Engineer: How does a nanobody grip a surface that mixes charged and nonpolar helix side chains with the backbone of a strand? The target is a putative Se/S carrier protein-like domain-containing protein from Oceanospirillales.

Target sequence: MKRAFILLNNMRSAIKAEAWCREQSIACEVIPVPRQLSSECGMCLEIDSERADHVQKQLLAAGFSLTLAYL

Starting nanobody: EVQLVESGGGLVQPGGSLRLSCAASGFSSNIDFMAWFRQAPGKEREGVSGIDTGDGGTYYADSVKGRFTISSDNAKNTVYLQMNSLRPEDTAVYYCARYLLIRTSVLVKVVNIYWGKGTLVTVSS

The predicted pose of the binder on its target:
Amino acid sequence: MKRAFILLNNMRSAIKAEAWCREQSIACEVIPVPRQLSSECGMCLEIDSERADHVQKQLLAAGFSLTLAYL
Amino acid sequence: EVQLVESGGGLVQPGGSLRLSCAASGFSSNIDFMAWFRQAPGKEREGVSGIDTGDGGTYYADSVKGRFTISSDNAKNTVYLQMNSLRPEDTAVYYCARYLLIRTSVLVKVVNIYWGKGTLVTVSS
Repeated sequence: MKRAFILLNNMRSAIKAEAWCREQSIACEVIPVPRQLSSECGMCLEIDSERADHVQKQLLAAGFSLTLAYL
Repeated sequence: EVQLVESGGGLVQPGGSLRLSCAASGFSSNIDFMAWFRQAPGKEREGVSGIDTGDGGTYYADSVKGRFTISSDNAKNTVYLQMNSLRPEDTAVYYCARYLLIRTSVLVKVVNIYWGKGTLVTVSS
């Protein structure tokens, strides 16, 4: 089963997105960005891969700038 | 040249309704994500609603759920926001946004976001 990640521009955005997900009762976890996805250090959200497309759209509609990635 | 033009704003009493339109031109025919944002005086711009124009999936901020409905007419390259049961706190400039996405089997990336000029909605007695 593939893992799904929400990549945001910076740590502040990742913290805000995690808080927003908690308010919406969306399961997520702040983790270091996997090296396969970025050569730069940083944090992202891991989310349920089966809901990932929907969650990306929820976050886009809420005003977040992000990329959805699967591994 | 890519353009988004919002219309349908105006003055309305509390409890009233308005229908906003966002007409797009200069875009190639693609499946896109489009959204409405709003900004009240002295506040940060906030997301209101979104629609995936390909599968028809819709998304709403909690503050507008049950009152606002987003829809699209892909033949006219137009997205609508039906706003019912309007409240004074809905007063804002409403902006249309169109997202250009790249989709692969492992990635969904926003490449660009196009913004309209906005349309003013005033809800007041």

Analyst: It has to cover nonpolar patches while giving buried polar groups a partner. All structures and binding outcomes here are computed, not measured. Numbering is sequential along each chain, without an antibody scheme, and each variant is compared with the template, the best design so far.

Engineer: What does Y99N in CDR3 do?

Analyst: Predicted binding is weaker. The tyrosine rests against target L60 and hydrogen-bonds to its backbone, whereas asparagine hardly reaches it, probably being too short. Y99 stays.

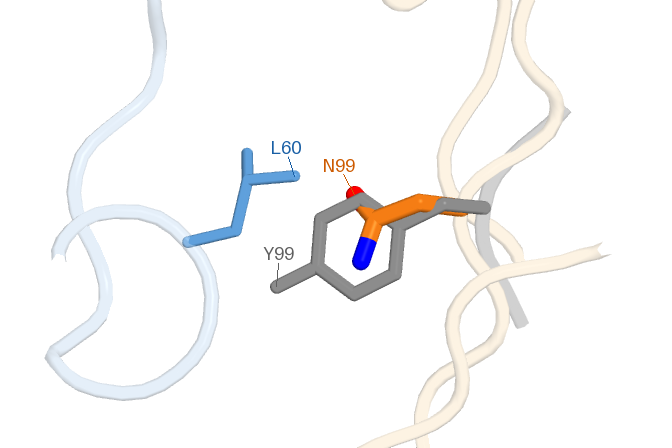
Y99N beside target L60, with the old side chain gray, the new one orange and the target blue. Here and below, any dashes link polar atoms that lie close in one sampled model; the text counts only contacts that most of the models share.

Engineer: And R103K, in the same loop?

Analyst: Predicted binding is essentially unchanged. Both residues form a salt bridge with target D53, suggesting that either positive group serves. Lysine avoids the nearby like charge of target K57, and binder S105 gains a backbone hydrogen bond to target K2, without net benefit. The template keeps arginine.

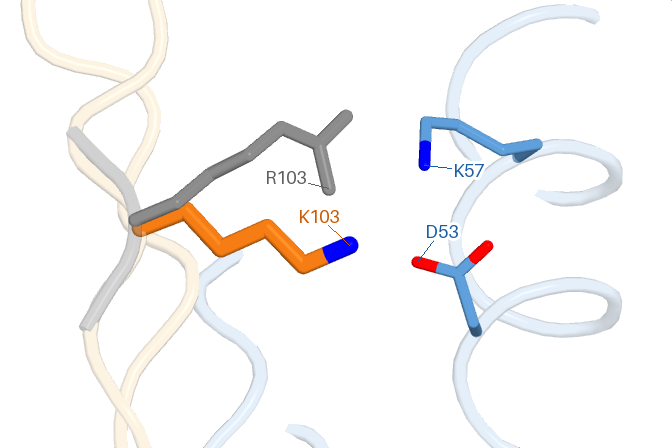
R103K with target D53 and K57.

Engineer: What about V108P, further along CDR3?

Analyst: The calculation strongly disfavors it. Valine packs against target Q56 and L68, and its backbone hydrogen-bonds to both. Proline lacks an amide hydrogen and restricts the backbone, which may explain why no reliable bound arrangement emerges.

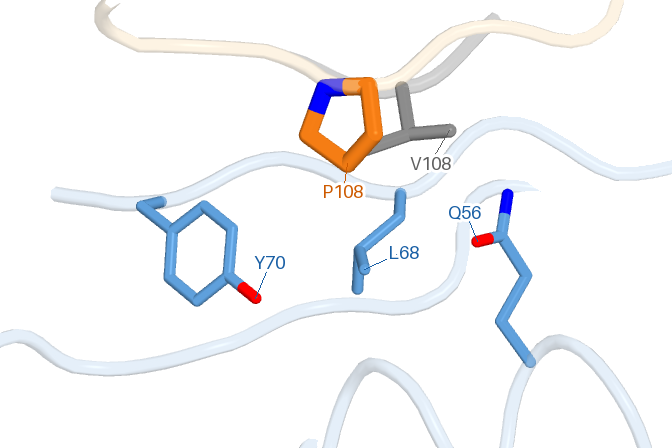
V108P with target Q56, L68 and Y70.

Engineer: How does F33I+Y59L+V108G fare, with a mutation in each CDR?

Analyst: It is far less likely to bind, by the model, and has no dependable placement. In the template, F33 covers target K57, L60 and A61, while Y59 covers target H54, K57 and Q58. Losing both rings and the valine side chain plausibly strips away packing, but their effects cannot be separated.

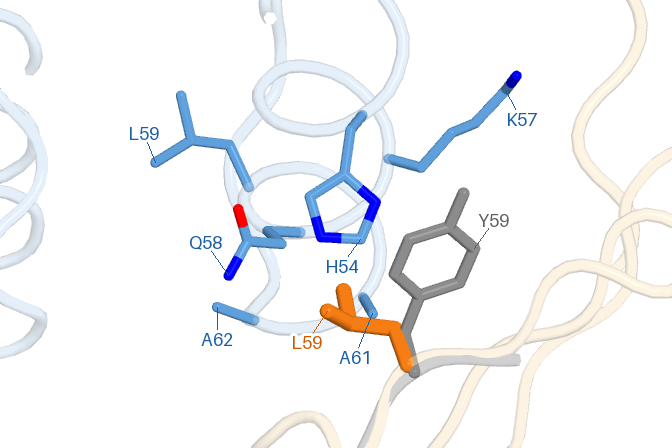
Y59L, overlaid on the template's pose, near target H54, K57 and Q58.

Engineer: What happens with G57N in CDR2?

Analyst: Predicted binding improves, and this becomes the template. Glycine has no lasting contact, while asparagine grazes target H54. A polar side chain may suit that histidine, though so light a touch explains little.

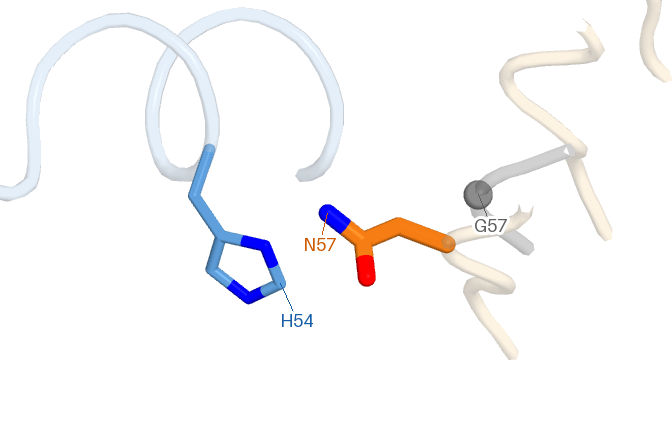
G57N beside target H54.

Engineer: And D52L+S105P+V108M, across CDR2 and CDR3?

Analyst: Predicted binding is much weaker, with no trustworthy pose. Leucine cannot replace the salt bridge from binder D52 to target K57. Proline constrains a position that only brushes target K2, and methionine may fit poorly against target Q56 and L68. Any of these could contribute.

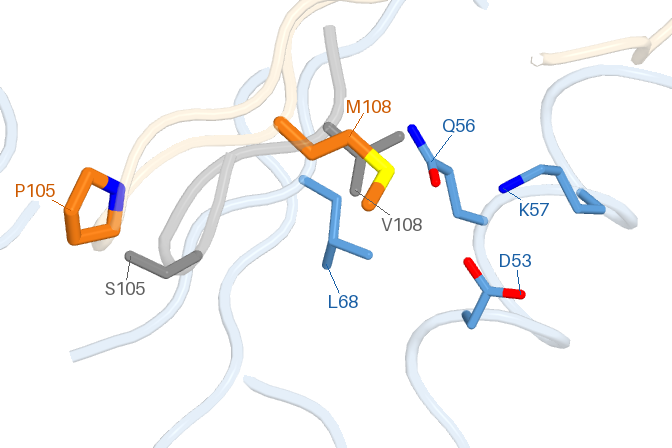
V108M and S105P with target D53, Q56, K57 and L68.

Engineer: What of G50R+L101F+L107V, in those same loops?

Analyst: It is heavily disfavored by the calculation. Binder G50 and L101 lightly touch target A61 and K57 respectively, and L107 lies against target A69. The larger residues might crowd the helix while valine shortens a strand contact, but the variant's placement is too uncertain to tell.

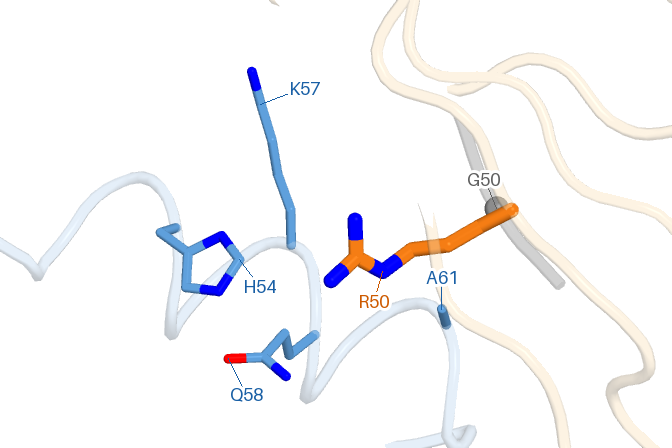
G50R with target H54, K57, Q58 and A61.

Engineer: How about V108T alone?

Analyst: Predicted binding is greatly reduced. Threonine keeps the backbone hydrogen bonds to target Q56 and L68 but loses the packing against L68. It resembles valine with a hydroxyl replacing a methyl, so this spot appears to need nonpolar contact as well as backbone pairing.

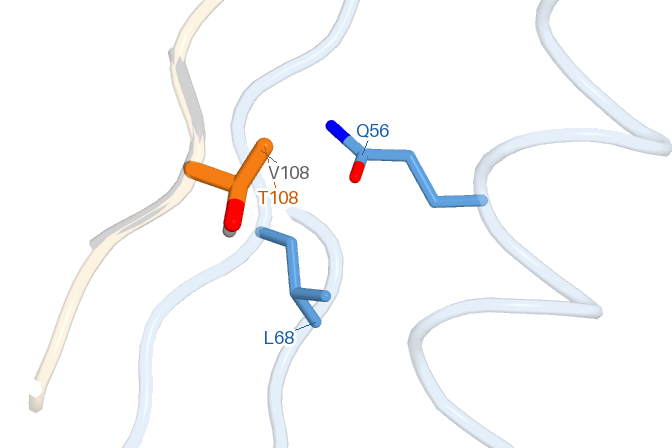
V108T with target Q56 and L68.

Engineer: What does F33L+S105G+V106G do to CDR1 and CDR3?

Analyst: The calculation favors it, and all three mutations join the template. L33 still covers target K57 and L60, though no longer A61. G105 gives up a faint contact with target K2, and G106 retains the backbone bond to target Y70.

Elsewhere, binder D52 gains packing on target K57, binder K65 hydrogen-bonds to target Q24, and binder D55 no longer sits near the like charge of target D53. Binder Y59 loses a hydrogen bond to target H54, and binder K109 leaves target T67. The glycines may let the loop settle, but no mutation earns individual credit.

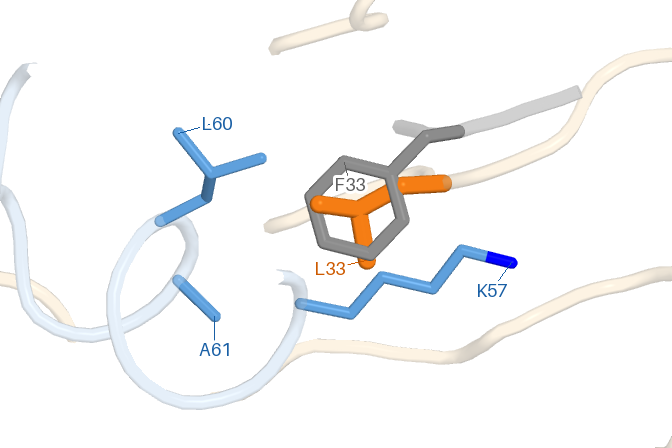
F33L with target K57, L60 and A61.

Engineer: And L101W+G106K+L107P, all in CDR3?

Analyst: By the model, binding is much less likely. Tryptophan adds packing on target Q56, K57 and L60, but K106 loses the backbone bond to target Y70, and P107 contacts Y70 instead of T67 and A69. Binder R103 also loses its salt bridge, and V108 its bond to target Q56. Disturbed strand pairing may outweigh the added contact.

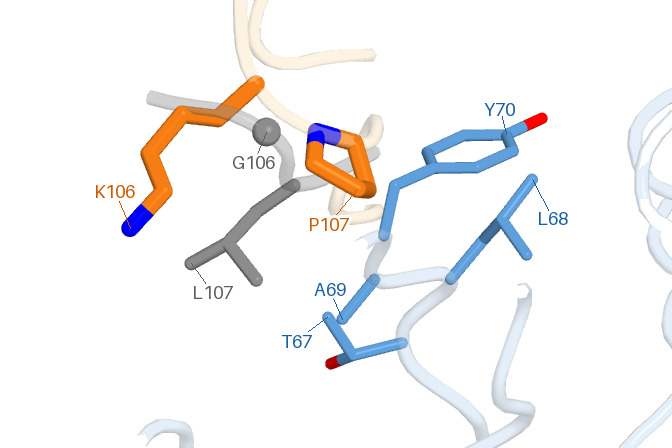
L107P and G106K with target T67, L68, A69 and Y70.

Engineer: What comes of D32F+D55A+Y99W, spread over the three CDRs?

Analyst: Predicted binding falls sharply, leaving no credible complex. The two aspartates only skim target K57 and H54 respectively, while Y99 sits against target L60. Tryptophan may be too bulky there, although removing negative charge near K57 could also matter.

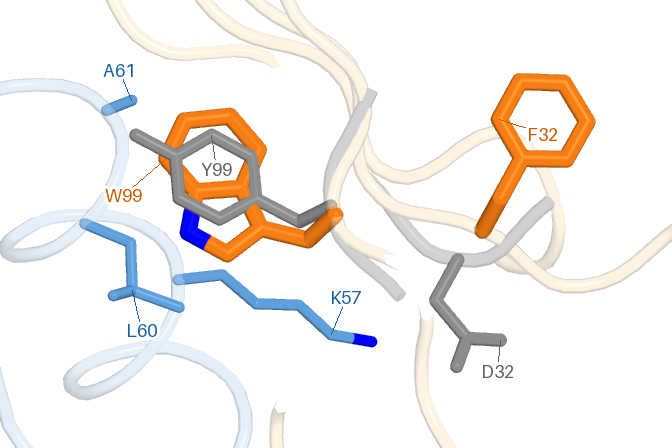
Y99W and D32F, overlaid on the template's pose, with target K57, L60 and A61.

Engineer: How does L100E+T104I+I113E in CDR3 compare?

Analyst: Predicted binding is stronger, making this the template. None of these positions contacts the target steadily, before or after. Binder N57 now packs against target H54, and binder R103 is clear of target K57's positive charge. The effect may be indirect, and the contacts do not establish its cause.

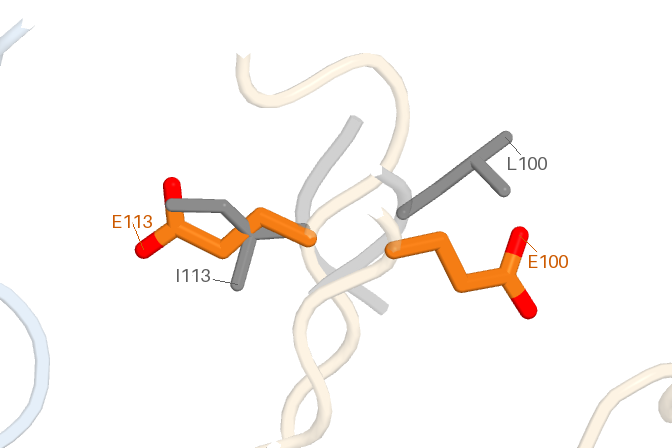
L100E and I113E, with no target residue close enough to draw.

Engineer: What about N57S in CDR2?

Analyst: Predicted binding stays about level. Serine only brushes target H54 where asparagine packs against it, so that packing seems to contribute little. N57 is retained.

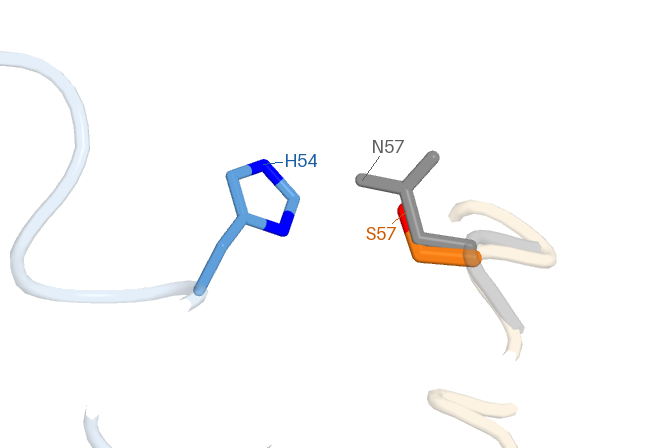
N57S beside target H54.

Engineer: And nearby Y59D?

Analyst: The calculation disfavors it severely and cannot place the binder reliably. The template's tyrosine again hydrogen-bonds to target H54 and lies across H54, K57 and Q58. Aspartate might seem a match for that lysine, but it probably cannot replace the ring's broad contact.

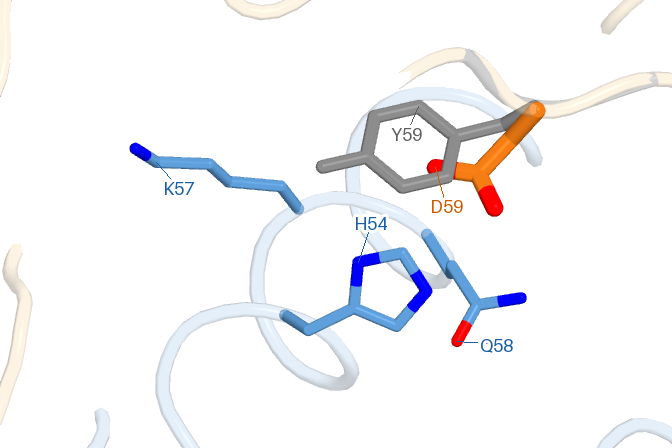
Y59D, overlaid on the template's pose, with target H54, K57 and Q58.

Engineer: What does D52M+Y59D+V108R give?

Analyst: Far weaker predicted binding, without a convincing pose. It removes the salt bridge to target K57 and the ring over the helix, and puts a charge where valine meets target L68. Y59D alone already carries a large penalty, so the other mutations' shares are unknown.

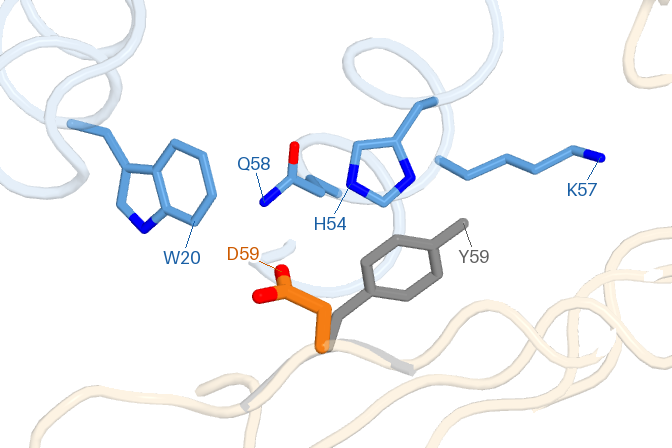
Y59D, overlaid on the template's pose, with target W20, H54, K57 and Q58.

Engineer: And L101W+G106M+V108N in CDR3?

Analyst: Predicted binding is greatly reduced despite new contacts. W101 hydrogen-bonds to target Q56 and packs along the helix, while M106 keeps the bond to target Y70 and reaches Q36, L37 and L71. N108 still pairs with and touches target L68 but loses Q56. Binder R103's salt bridge and the packing by binder D52 and N57 also go. A polar residue at 108 is a plausible cause, though not isolated here.

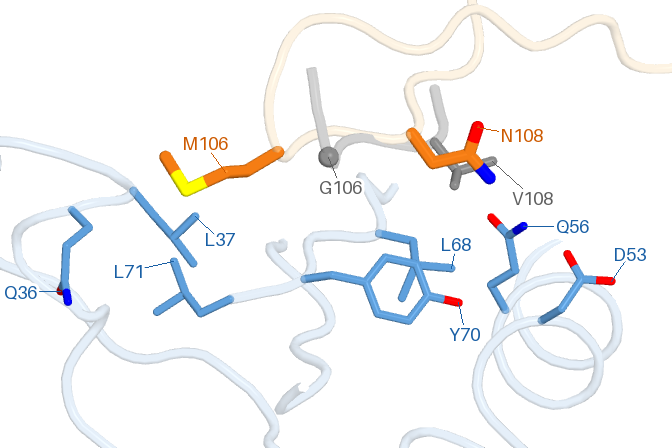
V108N and G106M with target Q36, L37, Q56, L68, Y70 and L71.

Engineer: Which design is best overall?

Analyst: The one carrying F33L+G57N+L100E+T104I+S105G+V106G+I113E. Its predicted binding is much stronger than the starting nanobody's, and its interface is modelled with confidence.

Final sequence: EVQLVESGGGLVQPGGSLRLSCAASGFSSNIDLMAWFRQAPGKEREGVSGIDTGDGNTYYADSVKGRFTISSDNAKNTVYLQMNSLRPEDTAVYYCARYELIRIGGLVKVVNEYWGKGTLVTVSS

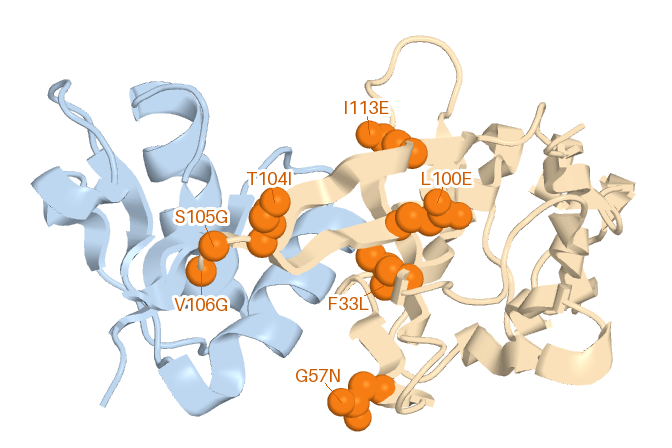
The final complex, with the target pale blue, the binder pale orange and side chains that differ from the start as orange spheres.

Engineer: So what does this target want from a binder?

Analyst: Along the strand, the predictions favor backbone pairing from binder 106 and 108 to target Y70 and L68, with binder L107 over target T67 and A69. Glycine suffices at 106, while 108 does best with compact, nonpolar valine.

On the helix, they favor tyrosines at binder 59 and 99, the first across target H54, K57 and Q58, the second joining nonpolar binder L33 and V110 around target L60. The favored design also pairs an acid at binder 52 with target K57, and a positive residue at 103 with target D53.

The predictions argue against proline or polar residues at 108, against short polar replacements for either tyrosine, and, less certainly, against adding bulk at the expense of backbone bonds and salt bridges.